Mutations in an antibody Fv modelled against a TfoX/Sxy family protein

The target was a TfoX/Sxy family protein from Rhodobacterales.

Target sequence (residues cited without a prefix): MSLSDGDIAFAVDLFADLGALTTRKMFGGMCLYHDGTVFALQSSDGRLYLKTKDPIGLFDSQTDQFHNMPYYAVPEDLLDDPDAACAAARTALMALA

Starting Fv (heavy chain H: and light chain L:, each numbered sequentially): VH: QVQLVQSGAEVKKPGSSVKVSCKASGGSINKYAISWVRQAPGQGLEWMGWIMQRYGKKNYAQKFQGRVIITADESSNTAYMELNSLKSEDTAVYYCAKRPDRTELGLSDVFGGPFAIWGQGTMVTVSS VL: DIVLTQTPLSLPVSLGDQASISCRSSQSIVYILGIIALHWYLQKPGQSPKLLIYKVSNRASGVPDRFSGSGSGTDFTLKISRVEAEDLGVYFCSQKNQGSPLTFGAGTKLELK

Folding the sequences together gives this model.
Amino acid sequence: MSLSDGDIAFAVDLFADLGALTTRKMFGGMCLYHDGTVFALQSSDGRLYLKTKDPIGLFDSQTDQFHNMPYYAVPEDLLDDPDAACAAARTALMALA
Amino acid sequence: QVQLVQSGAEVKKPGSSVKVSCKASGGSINKYAISWVRQAPGQGLEWMGWIMQRYGKKNYAQKFQGRVIITADESSNTAYMELNSLKSEDTAVYYCAKRPDRTELGLSDVFGGPFAIWGQGTMVTVSS
Amino acid sequence: DIVLTQTPLSLPVSLGDQASISCRSSQSIVYILGIIALHWYLQKPGQSPKLLIYKVSNRASGVPDRFSGSGSGTDFTLKISRVEAEDLGVYFCSQKNQGSPLTFGAGTKLELK
Repeated sequence: MSLSDGDIAFAVDLFADLGALTTRKMFGGMCLYHDGTVFALQSSDGRLYLKTKDPIGLFDSQTDQFHNMPYYAVPEDLLDDPDAACAAARTALMALA
Repeated sequence: QVQLVQSGAEVKKPGSSVKVSCKASGGSINKYAISWVRQAPGQGLEWMGWIMQRYGKKNYAQKFQGRVIITADESSNTAYMELNSLKSEDTAVYYCAKRPDRTELGLSDVFGGPFAIWGQGTMVTVSS
Repeated sequence: DIVLTQTPLSLPVSLGDQASISCRSSQSIVYILGIIALHWYLQKPGQSPKLLIYKVSNRASGVPDRFSGSGSGTDFTLKISRVEAEDLGVYFCSQKNQGSPLTFGAGTKLELK
């Protein structure tokens, strides 16, 4: 599978309030960057993951891990809540710095 | 302000299906998740699912997975909820609702936000 | 699923009384980043629910300051400092938590003695 225009638009719109977003397609998926720092990954099926070493601290649960990489699925509860998704992303970004 | 207007009451037999409409005015349904919630007589409210039509995204409550189909039509600015294999316990008022957009509740308070806008409700009665 | 238990189920009052409604959850309410997505609605007969209080203690637009919400953990309270006629109806709490479906309390009917 590869990302649809709708999947890409969803990911960009969900995190738009972070500002300074750039994207880079890779392997049928997409990486999202804030100010040059990668913070999220969208897999080829459209699923979103945040980069974090502490998914339990970030999401209050152990969500699905993207392969063996430090990317954990954004809970479905946040997908209709851009402000919550952005708050999680900001927290993850701060912890990576 | 966005308003949500729903289709009229329906009486259905067990085993049949119902499709309730929810037309938005004063704003586009493409900008919002439209959620469906039902209320059985004398009971509390029960969340069923949501749709974000612009992105082709849907989410169904596990209880209704396999029986509910939530759709939307951008050109008519209308969301739909279809419930299949109806039983008497599906007798309820069905509401569409939306969360506030990013600016409706103020700058810092939107996430975790509630249903701020509700349709008027659609009574669905399932009886033999 | 998280069960929200409201007490009392019926609360008879006189106009001008203080009223207090409890919502107790079967487990702690935590949405994300310490946010407690516990909300209060008023439903009048034949009407859809209307939002009163969101995220425990924030009044929705147009809600008078005689309404206040408080609580943490599993115990949440809605208070009305001086009940007016337009306050009569059924009050519902709701919650949004991670990994659980959104749920509502069964309601508390505020009615005249």

All structures and binding outcomes here were computed by a structure prediction model, and none was measured experimentally.

1. The first design changed H:arginine 99 to histidine, H:glycine 113 to tyrosine and L:lysine 96 to histidine. H:Arg99 had formed a salt bridge with Asp81, H:Gly113 had grazed that residue, and L:Lys96 had paired with Asp80 and touched Asp77. Computed binding went down sharply, and the starting sequence remained the parent. No reliable complex emerged. Mostly neutral histidines probably suited this acidic patch poorly, although the bulky tyrosine may also have interfered.

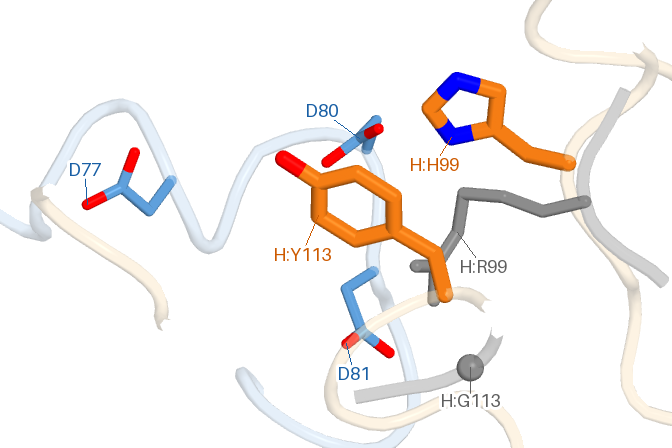
H:Arg99 to histidine and H:Gly113 to tyrosine, overlaid on the parent pose near Asp77, Asp80 and Asp81, with old side chains gray, new ones orange and target residues blue. Throughout, dashed lines are the polar contacts of just the one model drawn; the text goes by what most predictions agree on, which may be fewer bonds.

2. H:lysine 57 to leucine was combined with L:glutamine 98 to leucine. The lysine had paired with Asp7 and lain against Phe10, while the glutamine had contacted Phe59 and Pro75. This design was predicted to bind much more tightly and became the parent sequence. H:Leu57 kept only the Phe10 contact, L:Leu98 touched Phe59 and Asp77, and L:Lys96 gained a salt bridge to Asp77. Hydrophobic contact with the phenylalanines may have helped.

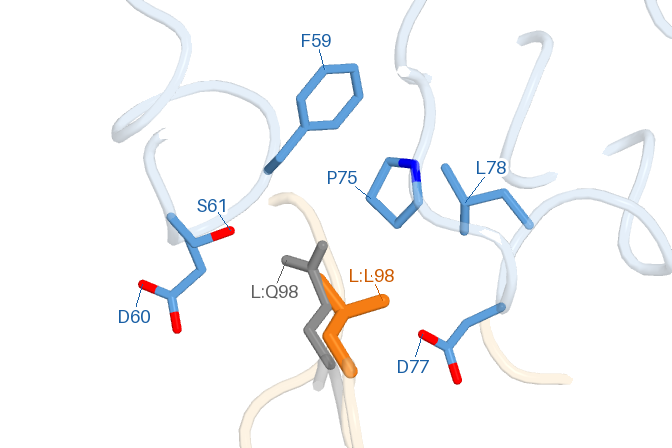
L:Gln98 to leucine, near Phe59, Pro75, Asp77 and Leu78.

3. The next mutation was H:arginine 102 to valine, in CDR-H3, where the arginine had formed salt bridges with Asp17 and Asp83. Computed binding went down, and the mutation was dropped. Valine made no lasting target contact, presumably lacking both the reach and the charge to engage the aspartates.

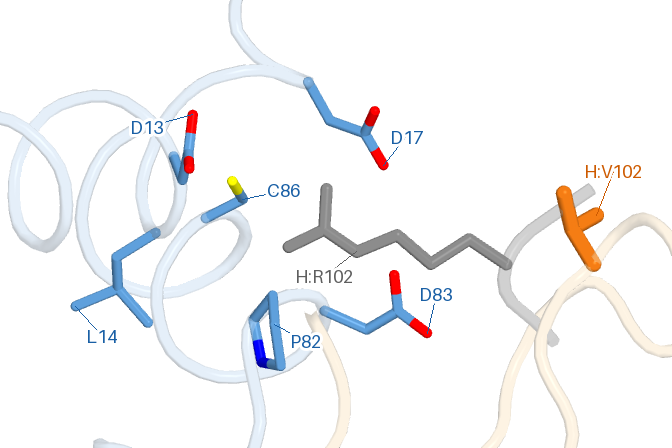
H:Arg102 to valine, near Asp17 and Asp83.

4. This design changed H:asparagine 59 to glutamine and H:phenylalanine 111 to glutamate. The asparagine had made no stable contact, and the phenylalanine had rested against Asp83, Ala84 and Ala87. Tighter binding was predicted, and both mutations entered the parent sequence. H:Gln59 brushed Glu76, while H:Glu111 still touched Asp83 and Ala84. These contacts did not explain the gain, particularly with a new negative charge beside an aspartate.

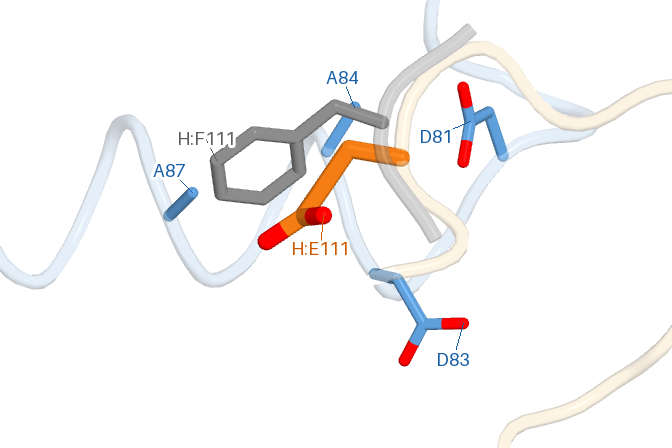
H:Phe111 to glutamate, near Asp83, Ala84 and Ala87.

5. H:alanine 33 to threonine was paired with H:arginine 102 to tyrosine. The alanine had lightly touched Asp80, and the arginine had bridged Asp17 and Asp83 while lying near the like-charged Arg90. The result was predicted to bind far more weakly and was discarded. H:Thr33 still grazed Asp80, but H:Tyr102 had no persistent contact, and H:Arg99 lost a salt bridge to Asp80. As with valine, losing the charge at H:102 probably contributed.

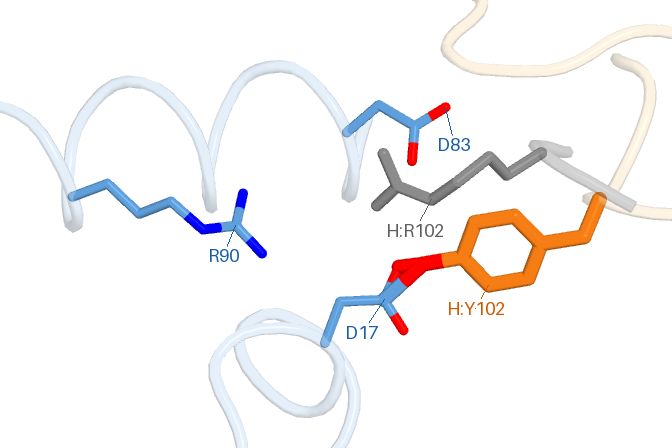
H:Arg102 to tyrosine, near Asp17, Asp83 and Arg90.

6. The mutations here were H:arginine 102 to lysine, H:glycine 112 to histidine and L:leucine 33 to glutamine. H:Arg102 had held Asp17 and Asp83, the H:Gly112 backbone had hydrogen-bonded to Asp81, and L:Leu33 had nestled against Leu58, Ala87 and Thr91. Computed binding fell steeply, so the parent sequence stood. The model could not place the Fv reliably. Crowding at H:112, a polar amide on a largely nonpolar surface, or lysine's shorter reach could each have been responsible.

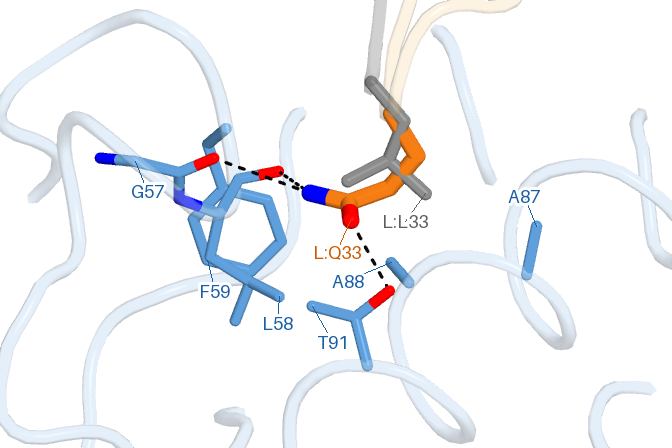
L:Leu33 to glutamine, near Leu58, Ala87, Ala88 and Thr91.

7. This design carried H:tyrosine 55 to leucine, H:aspartate 101 to lysine and L:tyrosine 31 to arginine. H:Tyr55 had covered Ala9 and Phe10 and hydrogen-bonded to Asp13, and L:Tyr31 had contacted Leu78 and Ala84 and hydrogen-bonded to Asp81. H:Asp101 had no regular partner. Much weaker binding was predicted, and none of the mutations was kept. With no dependable structure, the cause was uncertain, but each tyrosine had combined a flat ring with a hydrogen bond, which neither replacement could readily mimic.

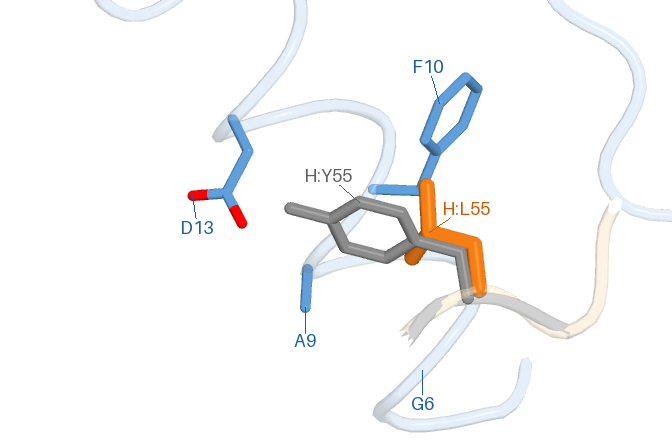
H:Tyr55 to leucine, overlaid on the parent pose near Ala9, Phe10 and Asp13.

8. H:arginine 102 to lysine was tested again, now with L:lysine 96 to asparagine. The arginine had paired with Asp17 and Asp83, and the light-chain lysine with Asp77. Computed binding went far down, leaving the parent sequence unchanged. The binding mode was unresolved. Asparagine could not form a salt bridge, and lysine may have spanned the aspartates less well than arginine's broad guanidinium group, but these effects were not separated.

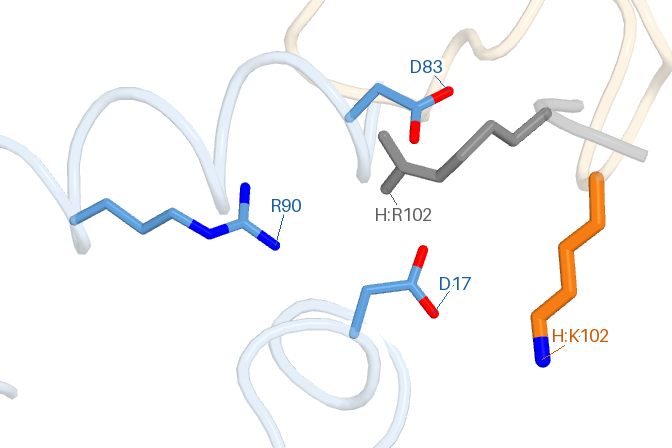
H:Arg102 to lysine, overlaid on the parent pose near Asp17, Asp83 and Arg90.

9. H:tyrosine 55 to valine was made alone, at the CDR-H2 position that had engaged Ala9, Phe10 and Asp13. The design was predicted to bind much more weakly and was set aside. Valine reached only Phe10, and L:Leu98 lost contact with Phe59. A small hydrophobic group apparently could not replace the ring and its hydroxyl.

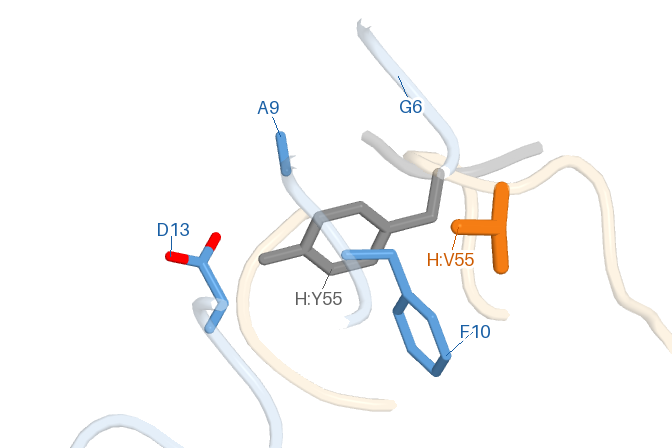
H:Tyr55 to valine, near Ala9, Phe10 and Asp13.

10. H:leucine 57 to lysine restored the starting residue where leucine had touched Phe10. Computed binding was essentially unchanged, and the parent sequence kept leucine. Lysine retained the Phe10 contact and recovered the Asp7 salt bridge, while H:Arg54 lost one to Asp13. This tolerance suggested that the gain in design 2 came mainly from L:Leu98, although the background had since changed.

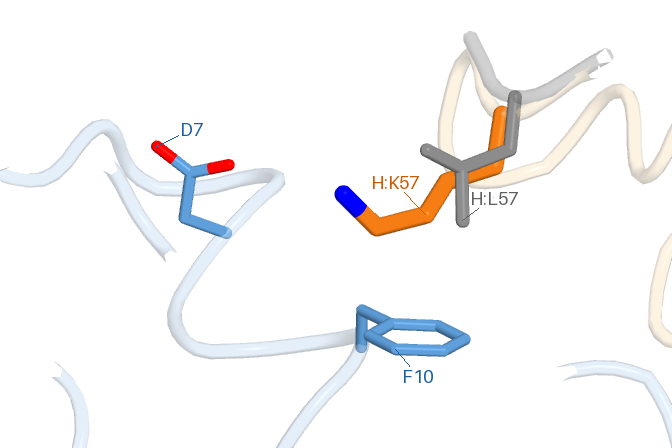
H:Leu57 to lysine, near Asp7 and Phe10.

11. L:leucine 33 to tryptophan was combined with L:leucine 98 to histidine. L:Leu33 had contacted Leu58, Ala87 and Thr91, and L:Leu98 had contacted Phe59, Pro75 and Asp77. Predicted binding dropped heavily, and the design was abandoned. No trustworthy arrangement was found. Tryptophan may have been too large for its site, or histidine too polar beside Phe59.

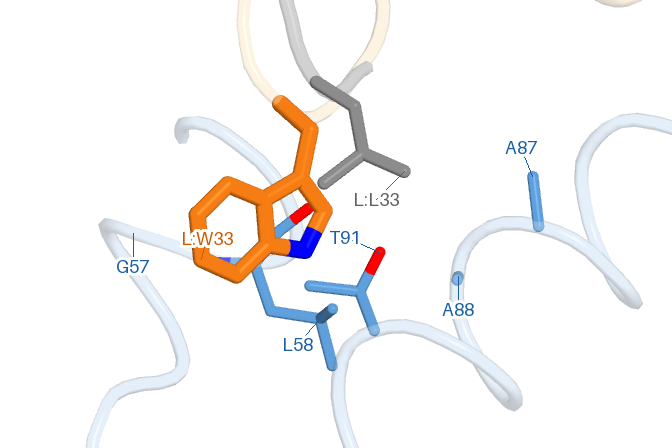
L:Leu33 to tryptophan, near Leu58, Ala87, Ala88 and Thr91.

12. The sole mutation was H:tyrosine 55 to lysine, again replacing the ring that lay over Ala9 and Phe10 and hydrogen-bonded to Asp13. Computed binding went down greatly, and tyrosine was retained. The model gave no settled complex. Since lysine could in principle pair with Asp13, this result and the valine result suggested that neither charge nor hydrophobicity alone was enough here.

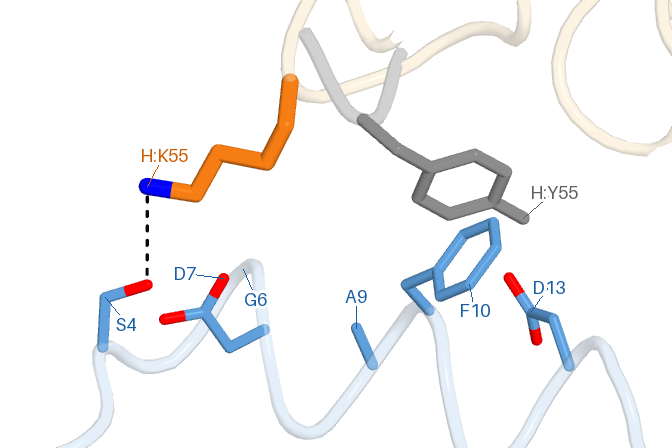
H:Tyr55 to lysine, near Asp7, Ala9, Phe10 and Asp13.

13. This design changed H:methionine 52 to isoleucine, H:glycine 113 to isoleucine and L:asparagine 97 to serine. The methionine had lain against Phe10 and Asp80, while the glycine had grazed Asp81 and the asparagine Asp77. Computed binding went up, making this the parent sequence. H:Ile52 only brushed Phe10, Leu79 and Asp80, H:Ile113 made no stable contact, and L:Ser97 still grazed Asp77. H:Arg54 and H:Arg99 lost salt bridges to Asp13 and Asp80, respectively, so the contacts offered no explanation for the gain.

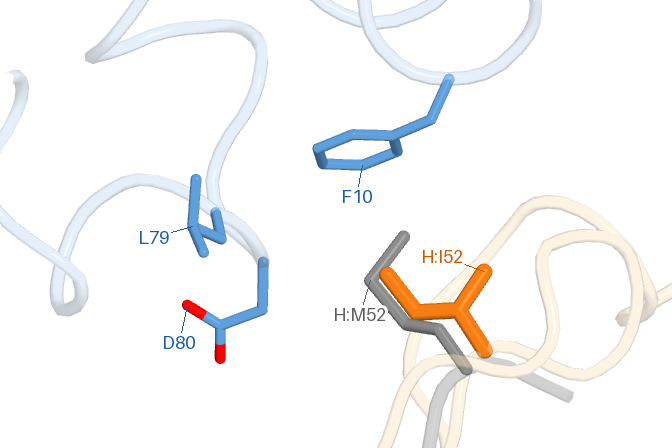
H:Met52 to isoleucine, near Phe10, Leu79 and Asp80.

14. L:isoleucine 32 to valine shortened a CDR-L1 side chain that had contacted Leu78 and Ala84. The design was predicted to bind more tightly and was adopted as the parent sequence. Valine kept those contacts and added Ala88, which L:Leu33 also reached, while L:Leu98 gained Leu78. The smaller side chain probably let the light chain settle closer to this hydrophobic surface.

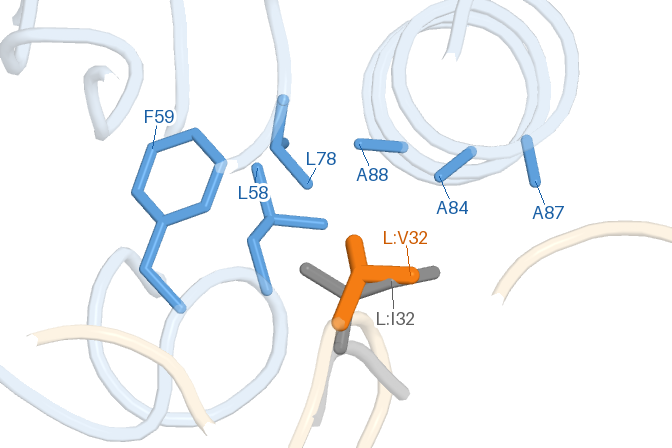
L:Ile32 to valine, near Leu78, Ala84 and Ala88.

15. H:leucine 57 to threonine was paired with H:glycine 112 to leucine. The original leucine had touched Phe10, and the glycine backbone had hydrogen-bonded to Asp81. Far weaker binding was predicted, and neither mutation was carried forward. The Fv shifted on the target: H:Thr57 hydrogen-bonded to Glu76, H:Leu112 met Pro82 instead of Asp81, and H:Tyr55 lost Ala9 and Asp13. A side chain at H:112 may have forced the move, though the threonine could not be excluded.

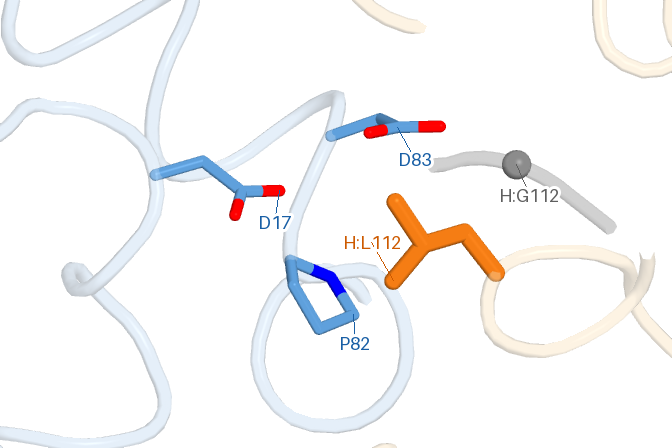
H:Gly112 to leucine, with the parent overlaid on the new pose near Asp17, Pro82 and Asp83.

Design 14 was the best overall and was predicted to bind much more tightly than the starting Fv, with a confidently modelled interface. It carried H:Ile52, H:Leu57, H:Gln59, H:Glu111, H:Ile113, L:Val32, L:Ser97 and L:Leu98.

Final sequence: VH: QVQLVQSGAEVKKPGSSVKVSCKASGGSINKYAISWVRQAPGQGLEWMGWIIQRYGLKQYAQKFQGRVIITADESSNTAYMELNSLKSEDTAVYYCAKRPDRTELGLSDVEGIPFAIWGQGTMVTVSS VL: DIVLTQTPLSLPVSLGDQASISCRSSQSIVYVLGIIALHWYLQKPGQSPKLLIYKVSNRASGVPDRFSGSGSGTDFTLKISRVEAEDLGVYFCSQKSLGSPLTFGAGTKLELK

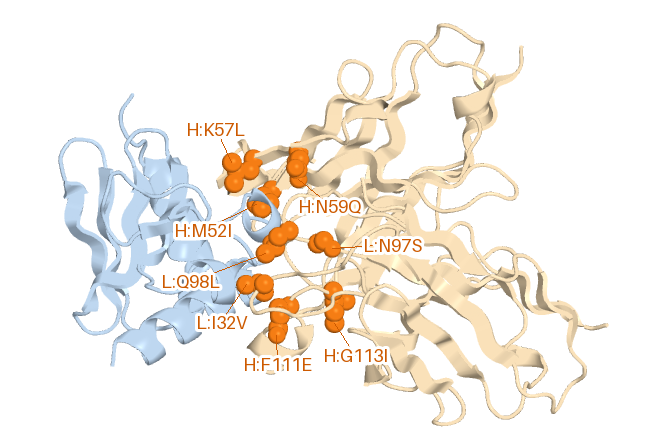
The final complex, with the target pale blue, the Fv pale orange and side chains that differ from the start as orange spheres.

The predictions favored positive charges facing the target's aspartates: H:Arg102 at Asp17, H:Arg99 at Asp81 and Asp83, and L:Lys96 at Asp77. They also favored tyrosines joining ring contact to a hydrogen bond, with H:Tyr55 at Ala9, Phe10 and Asp13, and L:Tyr31 at Leu78, Ala84 and Asp81. The surface formed by Leu58, Phe59, Leu78, Ala84, Ala87 and Ala88 suited modest aliphatic side chains, namely L:Val32, L:Leu33 and L:Leu98. Glycine at H:112 preserved a backbone hydrogen bond to Asp81, while H:57 accepted leucine or lysine.

Single mutations supported H:Tyr55, H:Arg102 and L:Val32 most directly, and the other preferences rested largely on contacts and combined mutations. On that evidence, the predictions argued against neutralizing the basic residues, replacing either tyrosine, adding bulk at H:112, or placing polar or oversized side chains on the hydrophobic surface.